Q: What is the target, and where does the binder sit?

A: The target is a GNAT family N-acetyltransferase, possibly a single domain of it. A nanobody sits across several of its strands, the neighboring loops and part of a helix. All structures and binding effects here come from computation, and none is an experimental finding.

Q: Here are the sequences, each numbered consecutively rather than by an antibody scheme.

Target: MIAEVTTNGGAAGVLLRSKSIIADDPASWSATEVGAGGMTESLVRPIYSALATRHSSVALGDDRAKRFLPSISPFACSRNDSADAVAALAGLVEPGDGLVFLQGDPVVLPDVLTAEISADGVQLVAEAPIESGPDPEIMRLGPADAADMLALATIAQPGPFTLEAQRLGVFWGVRRDGVLVAMAGERLGQPGFTEVSGVATHPDFRGLGLARRLSLRVAADICARGERPFLHAYAANAAAIALYRSIGFSVSRPMFVCFARRNA

Starting nanobody: QVQLVESGGGLVQAGDSLRLSCAASGRNVIPLNMGWFRQAPGKERERVASISIVNGSTDYADSVKGRFTISRDNAKRTLYLQMNTLKPEDTAVYYCAAPEVFSGNYWGQGTQVTVSS

Predicted starting complex, target first:
Amino acid sequence: MIAEVTTNGGAAGVLLRSKSIIADDPASWSATEVGAGGMTESLVRPIYSALATRHSSVALGDDRAKRFLPSISPFACSRNDSADAVAALAGLVEPGDGLVFLQGDPVVLPDVLTAEISADGVQLVAEAPIESGPDPEIMRLGPADAADMLALATIAQPGPFTLEAQRLGVFWGVRRDGVLVAMAGERLGQPGFTEVSGVATHPDFRGLGLARRLSLRVAADICARGERPFLHAYAANAAAIALYRSIGFSVSRPMFVCFARRNA
Amino acid sequence: QVQLVESGGGLVQAGDSLRLSCAASGRNVIPLNMGWFRQAPGKERERVASISIVNGSTDYADSVKGRFTISRDNAKRTLYLQMNTLKPEDTAVYYCAAPEVFSGNYWGQGTQVTVSS
Repeated sequence: MIAEVTTNGGAAGVLLRSKSIIADDPASWSATEVGAGGMTESLVRPIYSALATRHSSVALGDDRAKRFLPSISPFACSRNDSADAVAALAGLVEPGDGLVFLQGDPVVLPDVLTAEISADGVQLVAEAPIESGPDPEIMRLGPADAADMLALATIAQPGPFTLEAQRLGVFWGVRRDGVLVAMAGERLGQPGFTEVSGVATHPDFRGLGLARRLSLRVAADICARGERPFLHAYAANAAAIALYRSIGFSVSRPMFVCFARRNA
Repeated sequence: QVQLVESGGGLVQAGDSLRLSCAASGRNVIPLNMGWFRQAPGKERERVASISIVNGSTDYADSVKGRFTISRDNAKRTLYLQMNTLKPEDTAVYYCAAPEVFSGNYWGQGTQVTVSS
């Protein structure tokens, strides 16, 4: 049984033509270059690299530590583990509120932040360019689909889903009888890399392979722009990891995931 | 791998109260929001209430505002829905749901609430 994957993300649909800073030719990041080492350094702290580059217009903080606007995401990350960078995290959240961390090294927090929940993640990165065959059901979504995307997010995900989801990247969807029943899109983005995320499937349409098909479409679109797709899953989610391996991803590194709350 | 289990449903009279619970089991996940949905026979599933893990803010469907209250017990990792002044139109299967940071959405199997007039 393949697990269904959905997201509560903010987005902006702005990232159609990105160029990898590692290579001039998009195809040059193929599997042989993955083995060169150090090619995914910006993905060790993918929240920081995204907020410092592609998502800088929706970032709060400074060079020491950054977070997304609260209306978009609870994600935050310090630049590194220096005392100044770690201390700067405190200013990104109000007392009583929390932040979510996702990074390739252990999460170091200032005294005023307390880790309440920790989980083990993995980062998966495409081994080679991913292609998707024709799938006439899958359509690129845009601003005109925003109301339908909100309706799907409302039934498929608790909590608000706004037009801000499309501020982070492109979404794709499937309609049945005029109703948007599944979607997937992009979230974190930095030079050369874009995250597959935003997967939502209407409860009555689960188990039909829609999440797999849409994830494949999103990944292929990222590759067509000359970027390398990546994504995250909980380490214990063997079904999701198997699904993503079946479409061309492999585990690149463990990830530390943490929700921390600022003391009152 | 993550299971959400609803409980507390049942048959009650109009005007009665019920408290639904949703307990998470299985591996740790980090939900962004948690919420309650309901589905009456022949109707689409609709959002009833949600609560943000990040700052505790709540949101309610207009049909339940003032009557229903969502809350969380962080220590027990349990979500609650207090339903007061129940009406026959509140009859539905109630589901809890929790999206998480990795684009997952976890649903319970639901608990039946039936309100007779």

Each round is compared with the reference, the best design so far. What does the swap Val29→Ala do in the binder's CDR1?

A: Val29 rests against the target's Tyr234. With alanine, predicted binding is essentially unchanged, and the reference stays. Ala29 still reaches Tyr234, so valine's extra methyl groups seem dispensable. The binder's Ile30 gains contact with the target's Ala119, while its Asn28 loses a backbone hydrogen bond to the target's Ser118.

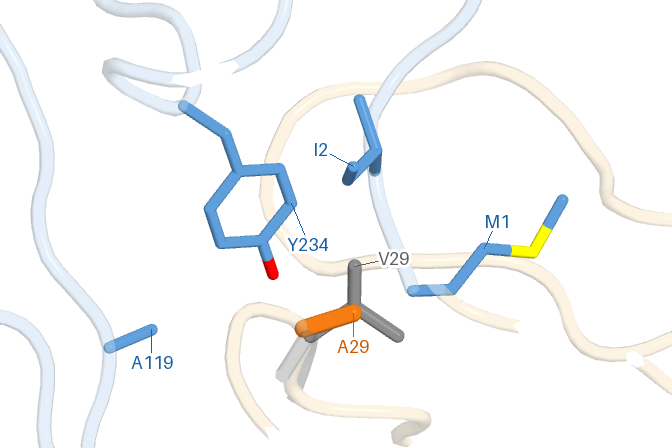
Val29→Ala near the target's Ala119 and Tyr234, with the old side chain gray, the new one orange and target residues blue. Throughout, dashed lines are the polar contacts of just the one model drawn; the text follows the consensus of the predictions, so the two can differ.

Q: What about Ile30→Leu/Ser103→Ala?

A: Ile30 nestles against the target's Ile117, Val257, Cys258 and Phe259, and its backbone hydrogen-bonds to Tyr234. Ser103, in CDR3, only grazes the target's Val5 and Ser197 to Val199. The pair is strongly disfavored by the calculation and is dropped. No reliable pose emerges. Leucine's different branching may fit poorly, or the serine hydroxyl may matter, but the two effects cannot be separated.

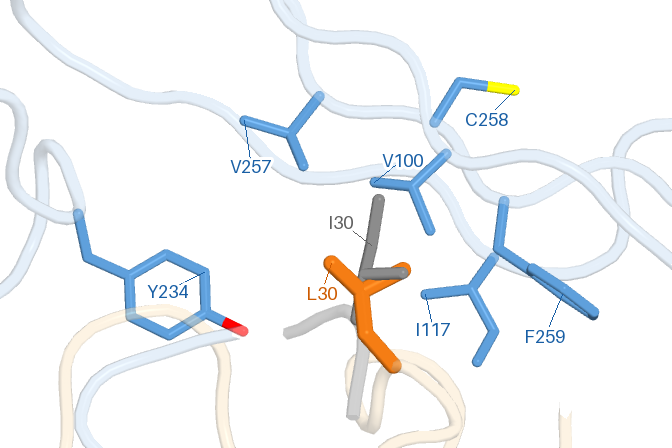
Ile30→Leu with the target's Val100, Ile117, Tyr234, Val257, Cys258 and Phe259.

Q: And Asn28→Lys?

A: Asn28, in CDR1, hydrogen-bonds to the backbone of the target's Ser118. Lysine underperforms in silico and is not kept. The pose shifts, and Lys28 merely brushes the target's Ile117, Ser118, Ala119 and Tyr234. A long, charged side chain may be awkward beside this strand.

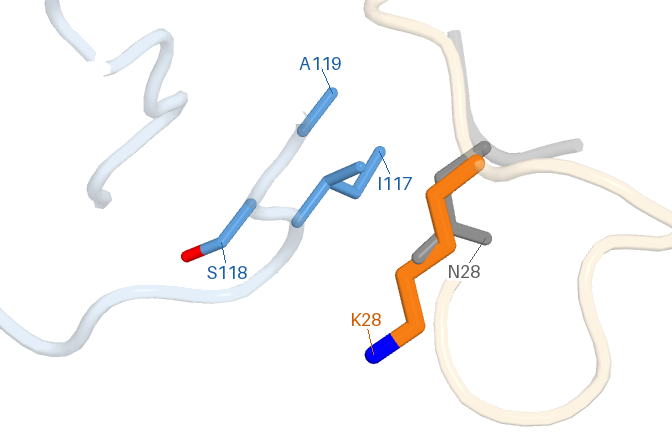
Asn28→Lys beside the target's Ile117, Ser118 and Ala119.

Q: How does Leu32→Pro fare?

A: Leu32, also in CDR1, makes only glancing contact with the target's Pro74. Predicted binding is far weaker with proline, so leucine stays. The model finds no dependable placement. Proline restricts the backbone and lacks an amide hydrogen, so it may distort the loop.

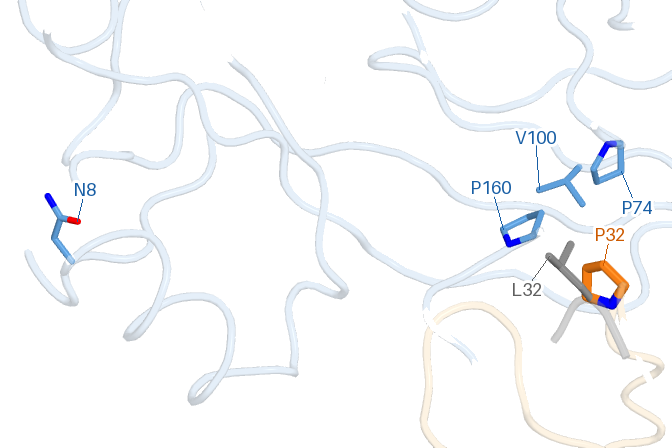
Leu32→Pro with the target's Asn8, Pro74, Val100 and Pro160.

Q: What happens with Glu100→Asp in CDR3?

A: Glu100 lies against the target's Tyr234. Aspartate is superior by the score and enters the reference. It keeps that contact, and the shorter chain may hold its carboxylate more neatly beside the tyrosine. The binder's Ile30 gains the target's Ala119 but loses Phe259, and Asn28 gives up its hydrogen bond.

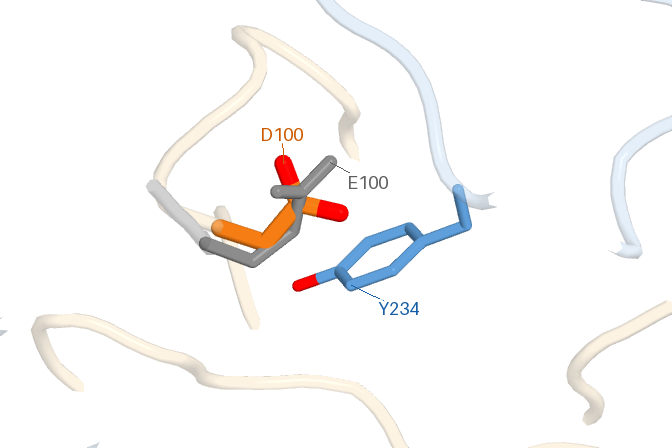
Glu100→Asp next to the target's Tyr234.

Q: And Asp100→Gly at the same position?

A: Asp100 leans on the target's Tyr234. With glycine, predicted binding is sharply reduced, and aspartate remains. Gly100 hardly reaches the target's Gly159, Pro160 or Tyr234. The binder's Asn105 also loses contact with the target's Ala156, and its Trp107 with Ile155 and Pro203. Removing the side chain probably takes away a support and loosens CDR3.

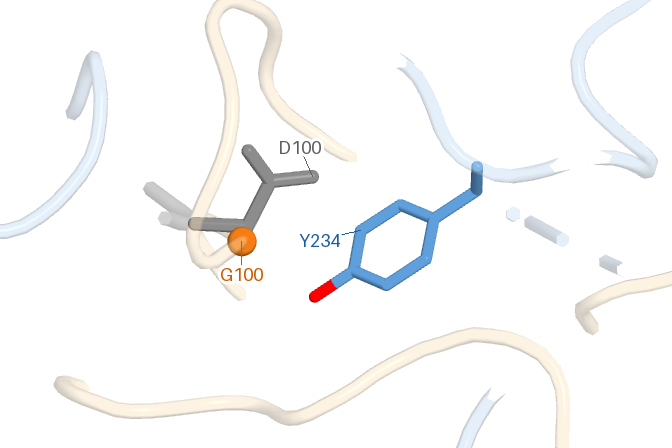
Asp100→Gly next to the target's Tyr234.

Q: What does Leu32→Tyr/Phe102→Val do?

A: Leu32 skims the target's Pro74, while Phe102, in CDR3, sits among the target's Leu102, His232, Ala233, Tyr234 and Val257. This variant is far inferior by the score and is set aside. It has no trustworthy pose. Valine would probably underfill the ring's space, though tyrosine could also crowd CDR1.

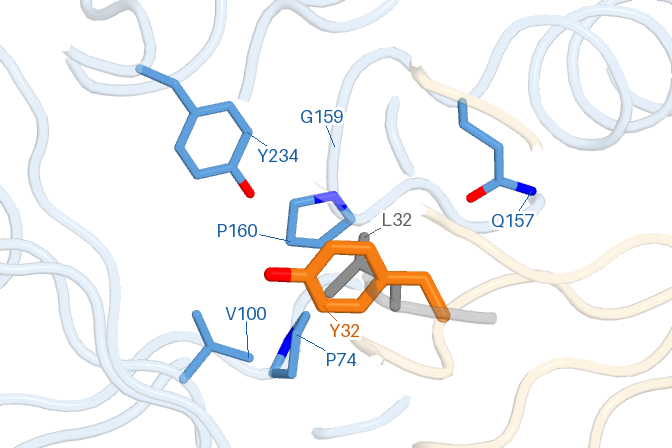
Leu32→Tyr with the target's Pro74, Val100, Gln157, Gly159, Pro160 and Tyr234.

Q: How about Asn28→Tyr?

A: In the current reference, Asn28 only brushes the target's Ser118, Ala119 and Tyr234. The calculation is about neutral on tyrosine, so asparagine stays. The ring grazes those residues plus Asp120. The binder's Val54 and Pro99 gain contact with the target's Gly98 and Gly159, respectively, while its Arg45 loses Ile155. There seems to be room here for bulk, but little for it to grip.

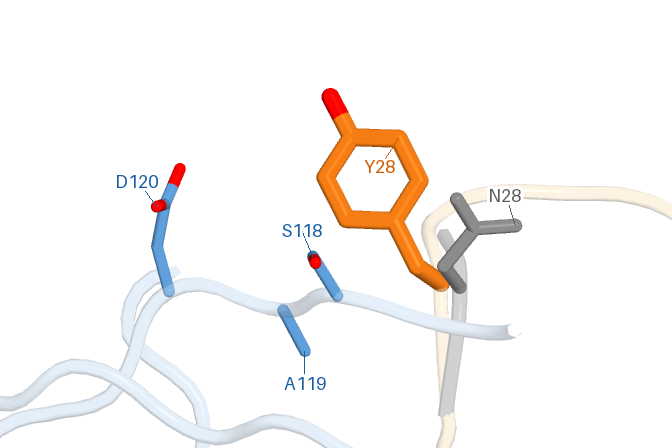
Asn28→Tyr beside the target's Ser118, Ala119 and Asp120.

Q: What comes of Ile53→Val in CDR2?

A: Ile53 presses on the target's Phe259, and its backbone hydrogen-bonds to Arg261. Valine outperforms it in silico and is carried forward. Both interactions survive. The binder's Asn28 regains its bond to the target's Ser118 and touches Ile117, while framework residues Phe37 and Trp107 let go of the target's Ile155, and Trp107 of Pro203 too. A smaller hydrophobic group may let the binder settle toward the strands.

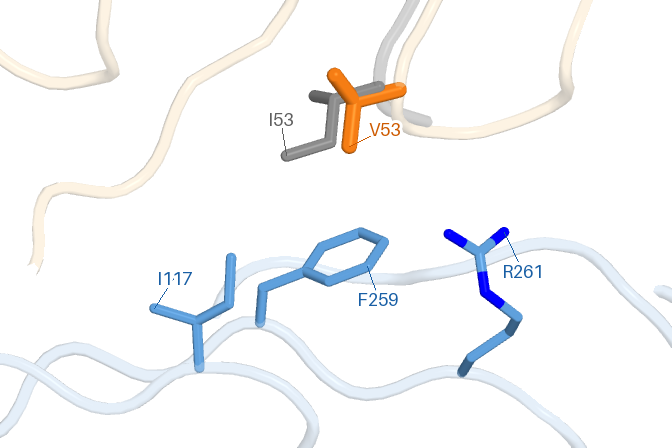
Ile53→Val with the target's Ile117, Phe259 and Arg261.

Q: And Val53→Ser?

A: Val53 has those same contacts with the target's Phe259 and Arg261. Serine is heavily disfavored by the calculation, and valine is retained. No convincing pose is found. Serine could in principle make the backbone bond, so the likely loss is the branched, nonpolar surface that isoleucine and valine both offer the phenyl ring.

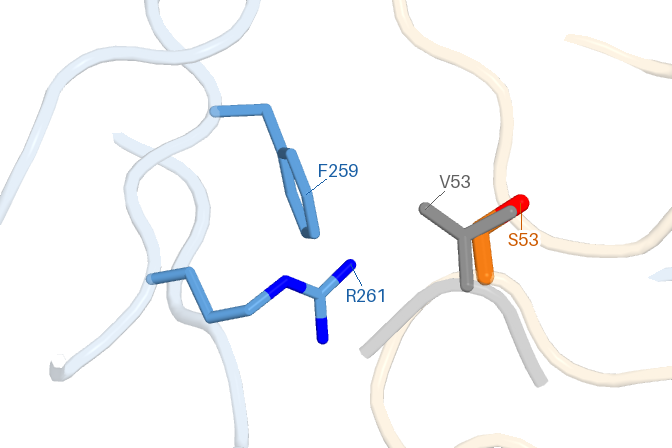
Val53→Ser with the target's Phe259 and Arg261.

Q: What about Pro99→Phe in CDR3?

A: Pro99 lies on the target's Gln157 and Pro158. Predicted binding is improved, and Phe99 joins the reference. It touches the same two residues. The binder's Asn74 gains contact with the target's Arg261, while its Asn105 loses a backbone hydrogen bond to the target's Ala156. Aromatic rings often stack well on proline, which may help, though the contacts alone do not explain the gain.

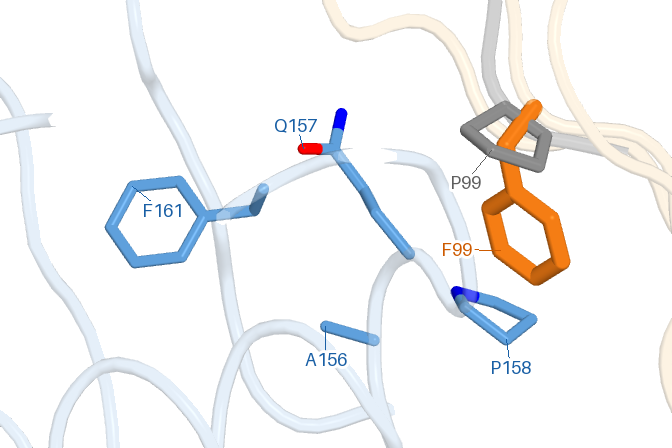
Pro99→Phe with the target's Ala156, Gln157, Pro158 and Phe161.

Q: How does Ser57→Thr/Ser103→Asp turn out?

A: Ser57, in CDR2, has no consistent partner, and Ser103 now rests on the target's Val199. Predicted binding is stronger, and both swaps are kept. Thr57 meets the target's Pro160. Asp103 hydrogen-bonds to the target's Ser197 and to the backbone of Gly198 and Val199. The binder's Ser50, Ser52 and Arg77 also reach the target's Gly159, Pro160 and Glu116, respectively. Backbone amides suit a carboxylate, and threonine's methyl suits a proline ring, but neither swap can be credited alone.

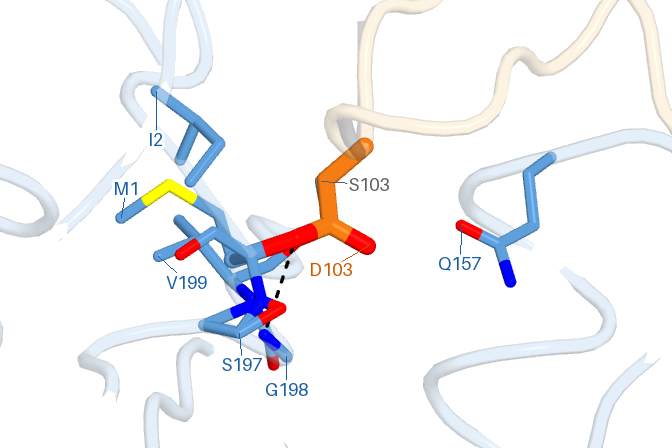
Ser103→Asp with the target's Gln157, Ser197, Gly198 and Val199.

Q: What does Phe102→Arg do?

A: Phe102 still occupies the space lined by the target's Leu102, His232, Ala233, Tyr234 and Val257. Arginine underperforms badly in silico and is discarded. The model cannot place this variant with confidence. Burying a charge among largely nonpolar neighbors is probably costly, and the earlier valine variant is also consistent with a need for the ring.

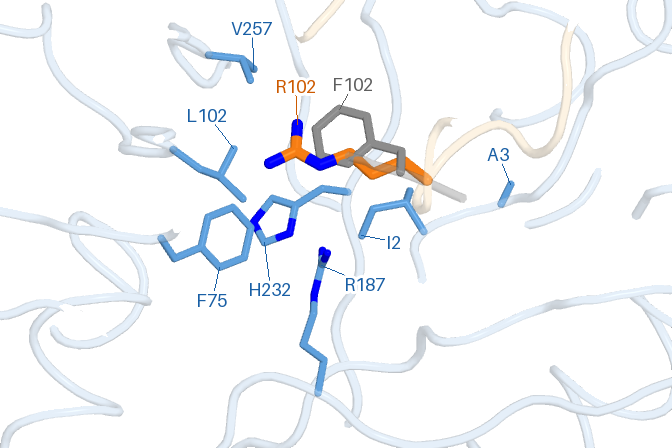
Phe102→Arg laid onto the reference's pose, with the target's Phe75, Leu102, Arg187, His232 and Val257.

Q: And Asn33→Asp/Asp100→Asn?

A: Asn33, in CDR1, lies against the target's Pro158 and Gly159 and hydrogen-bonds to the backbone of Pro158 and Pro160. Asp100 now hydrogen-bonds to the target's Tyr234. Predicted binding is greatly reduced, so the reference stands. The pose moves, and both residues keep their packing but lose those bonds. The binder's Asn28, Ile30 and Ser50 also lose the target's Ile117, Val100 and Gly159, respectively. Aspartate cannot donate to backbone carbonyls, and asparagine is a weaker acceptor for a tyrosine hydroxyl, so either swap could be responsible.

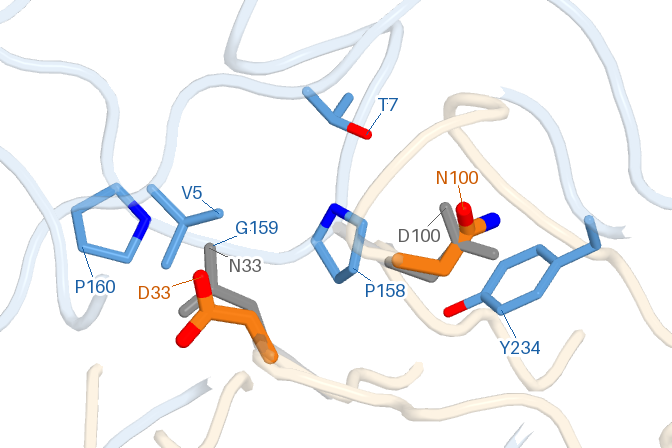
Asn33→Asp/Asp100→Asn with the target's Pro158, Gly159, Pro160 and Tyr234.

Q: Which design is best overall?

A: The one carrying Ile53→Val/Ser57→Thr/Pro99→Phe/Glu100→Asp/Ser103→Asp. It is far superior to the start by the score, and its interface is predicted with confidence.

Final nanobody: QVQLVESGGGLVQAGDSLRLSCAASGRNVIPLNMGWFRQAPGKERERVASISVVNGTTDYADSVKGRFTISRDNAKRTLYLQMNTLKPEDTAVYYCAAFDVFDGNYWGQGTQVTVSS

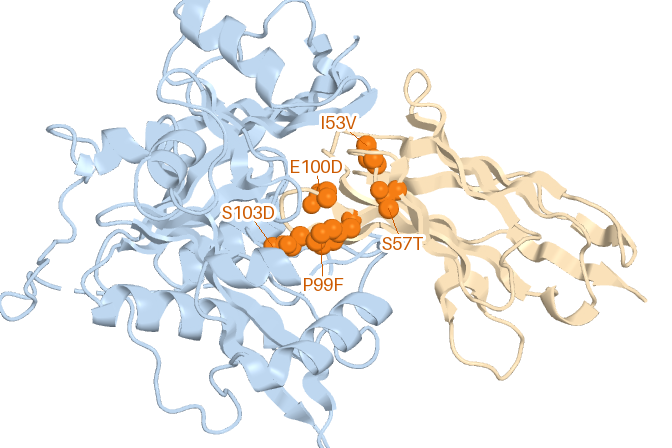
The final complex, with the target pale blue, the binder pale orange and side chains that differ from the start as orange spheres.

Q: What does this target want from a binder?

A: The predictions favor a nonpolar core: an aromatic ring at binder position 102 beside the target's Leu102 and Val257, a small branched hydrophobe at 53 against the target's Phe259, and probably isoleucine at 30. Along the target's Gln157 to Pro160, they favor phenylalanine at 99, and the best design also has a hydrogen-bond donor at 33 and threonine at 57.

Short acidic side chains appear to suit two sites: binder position 100 beside the target's Tyr234, and 103 facing Ser197 to Val199. The evidence for 30, 33, 57 and 103 comes only from paired swaps.

Binder position 29 tolerates alanine and 28 tolerates tyrosine, with no predicted gain. The calculations argue against lysine at 28, proline at 32, serine at 53, glycine at 100, arginine at 102, and moving the negative charge from 100 to 33.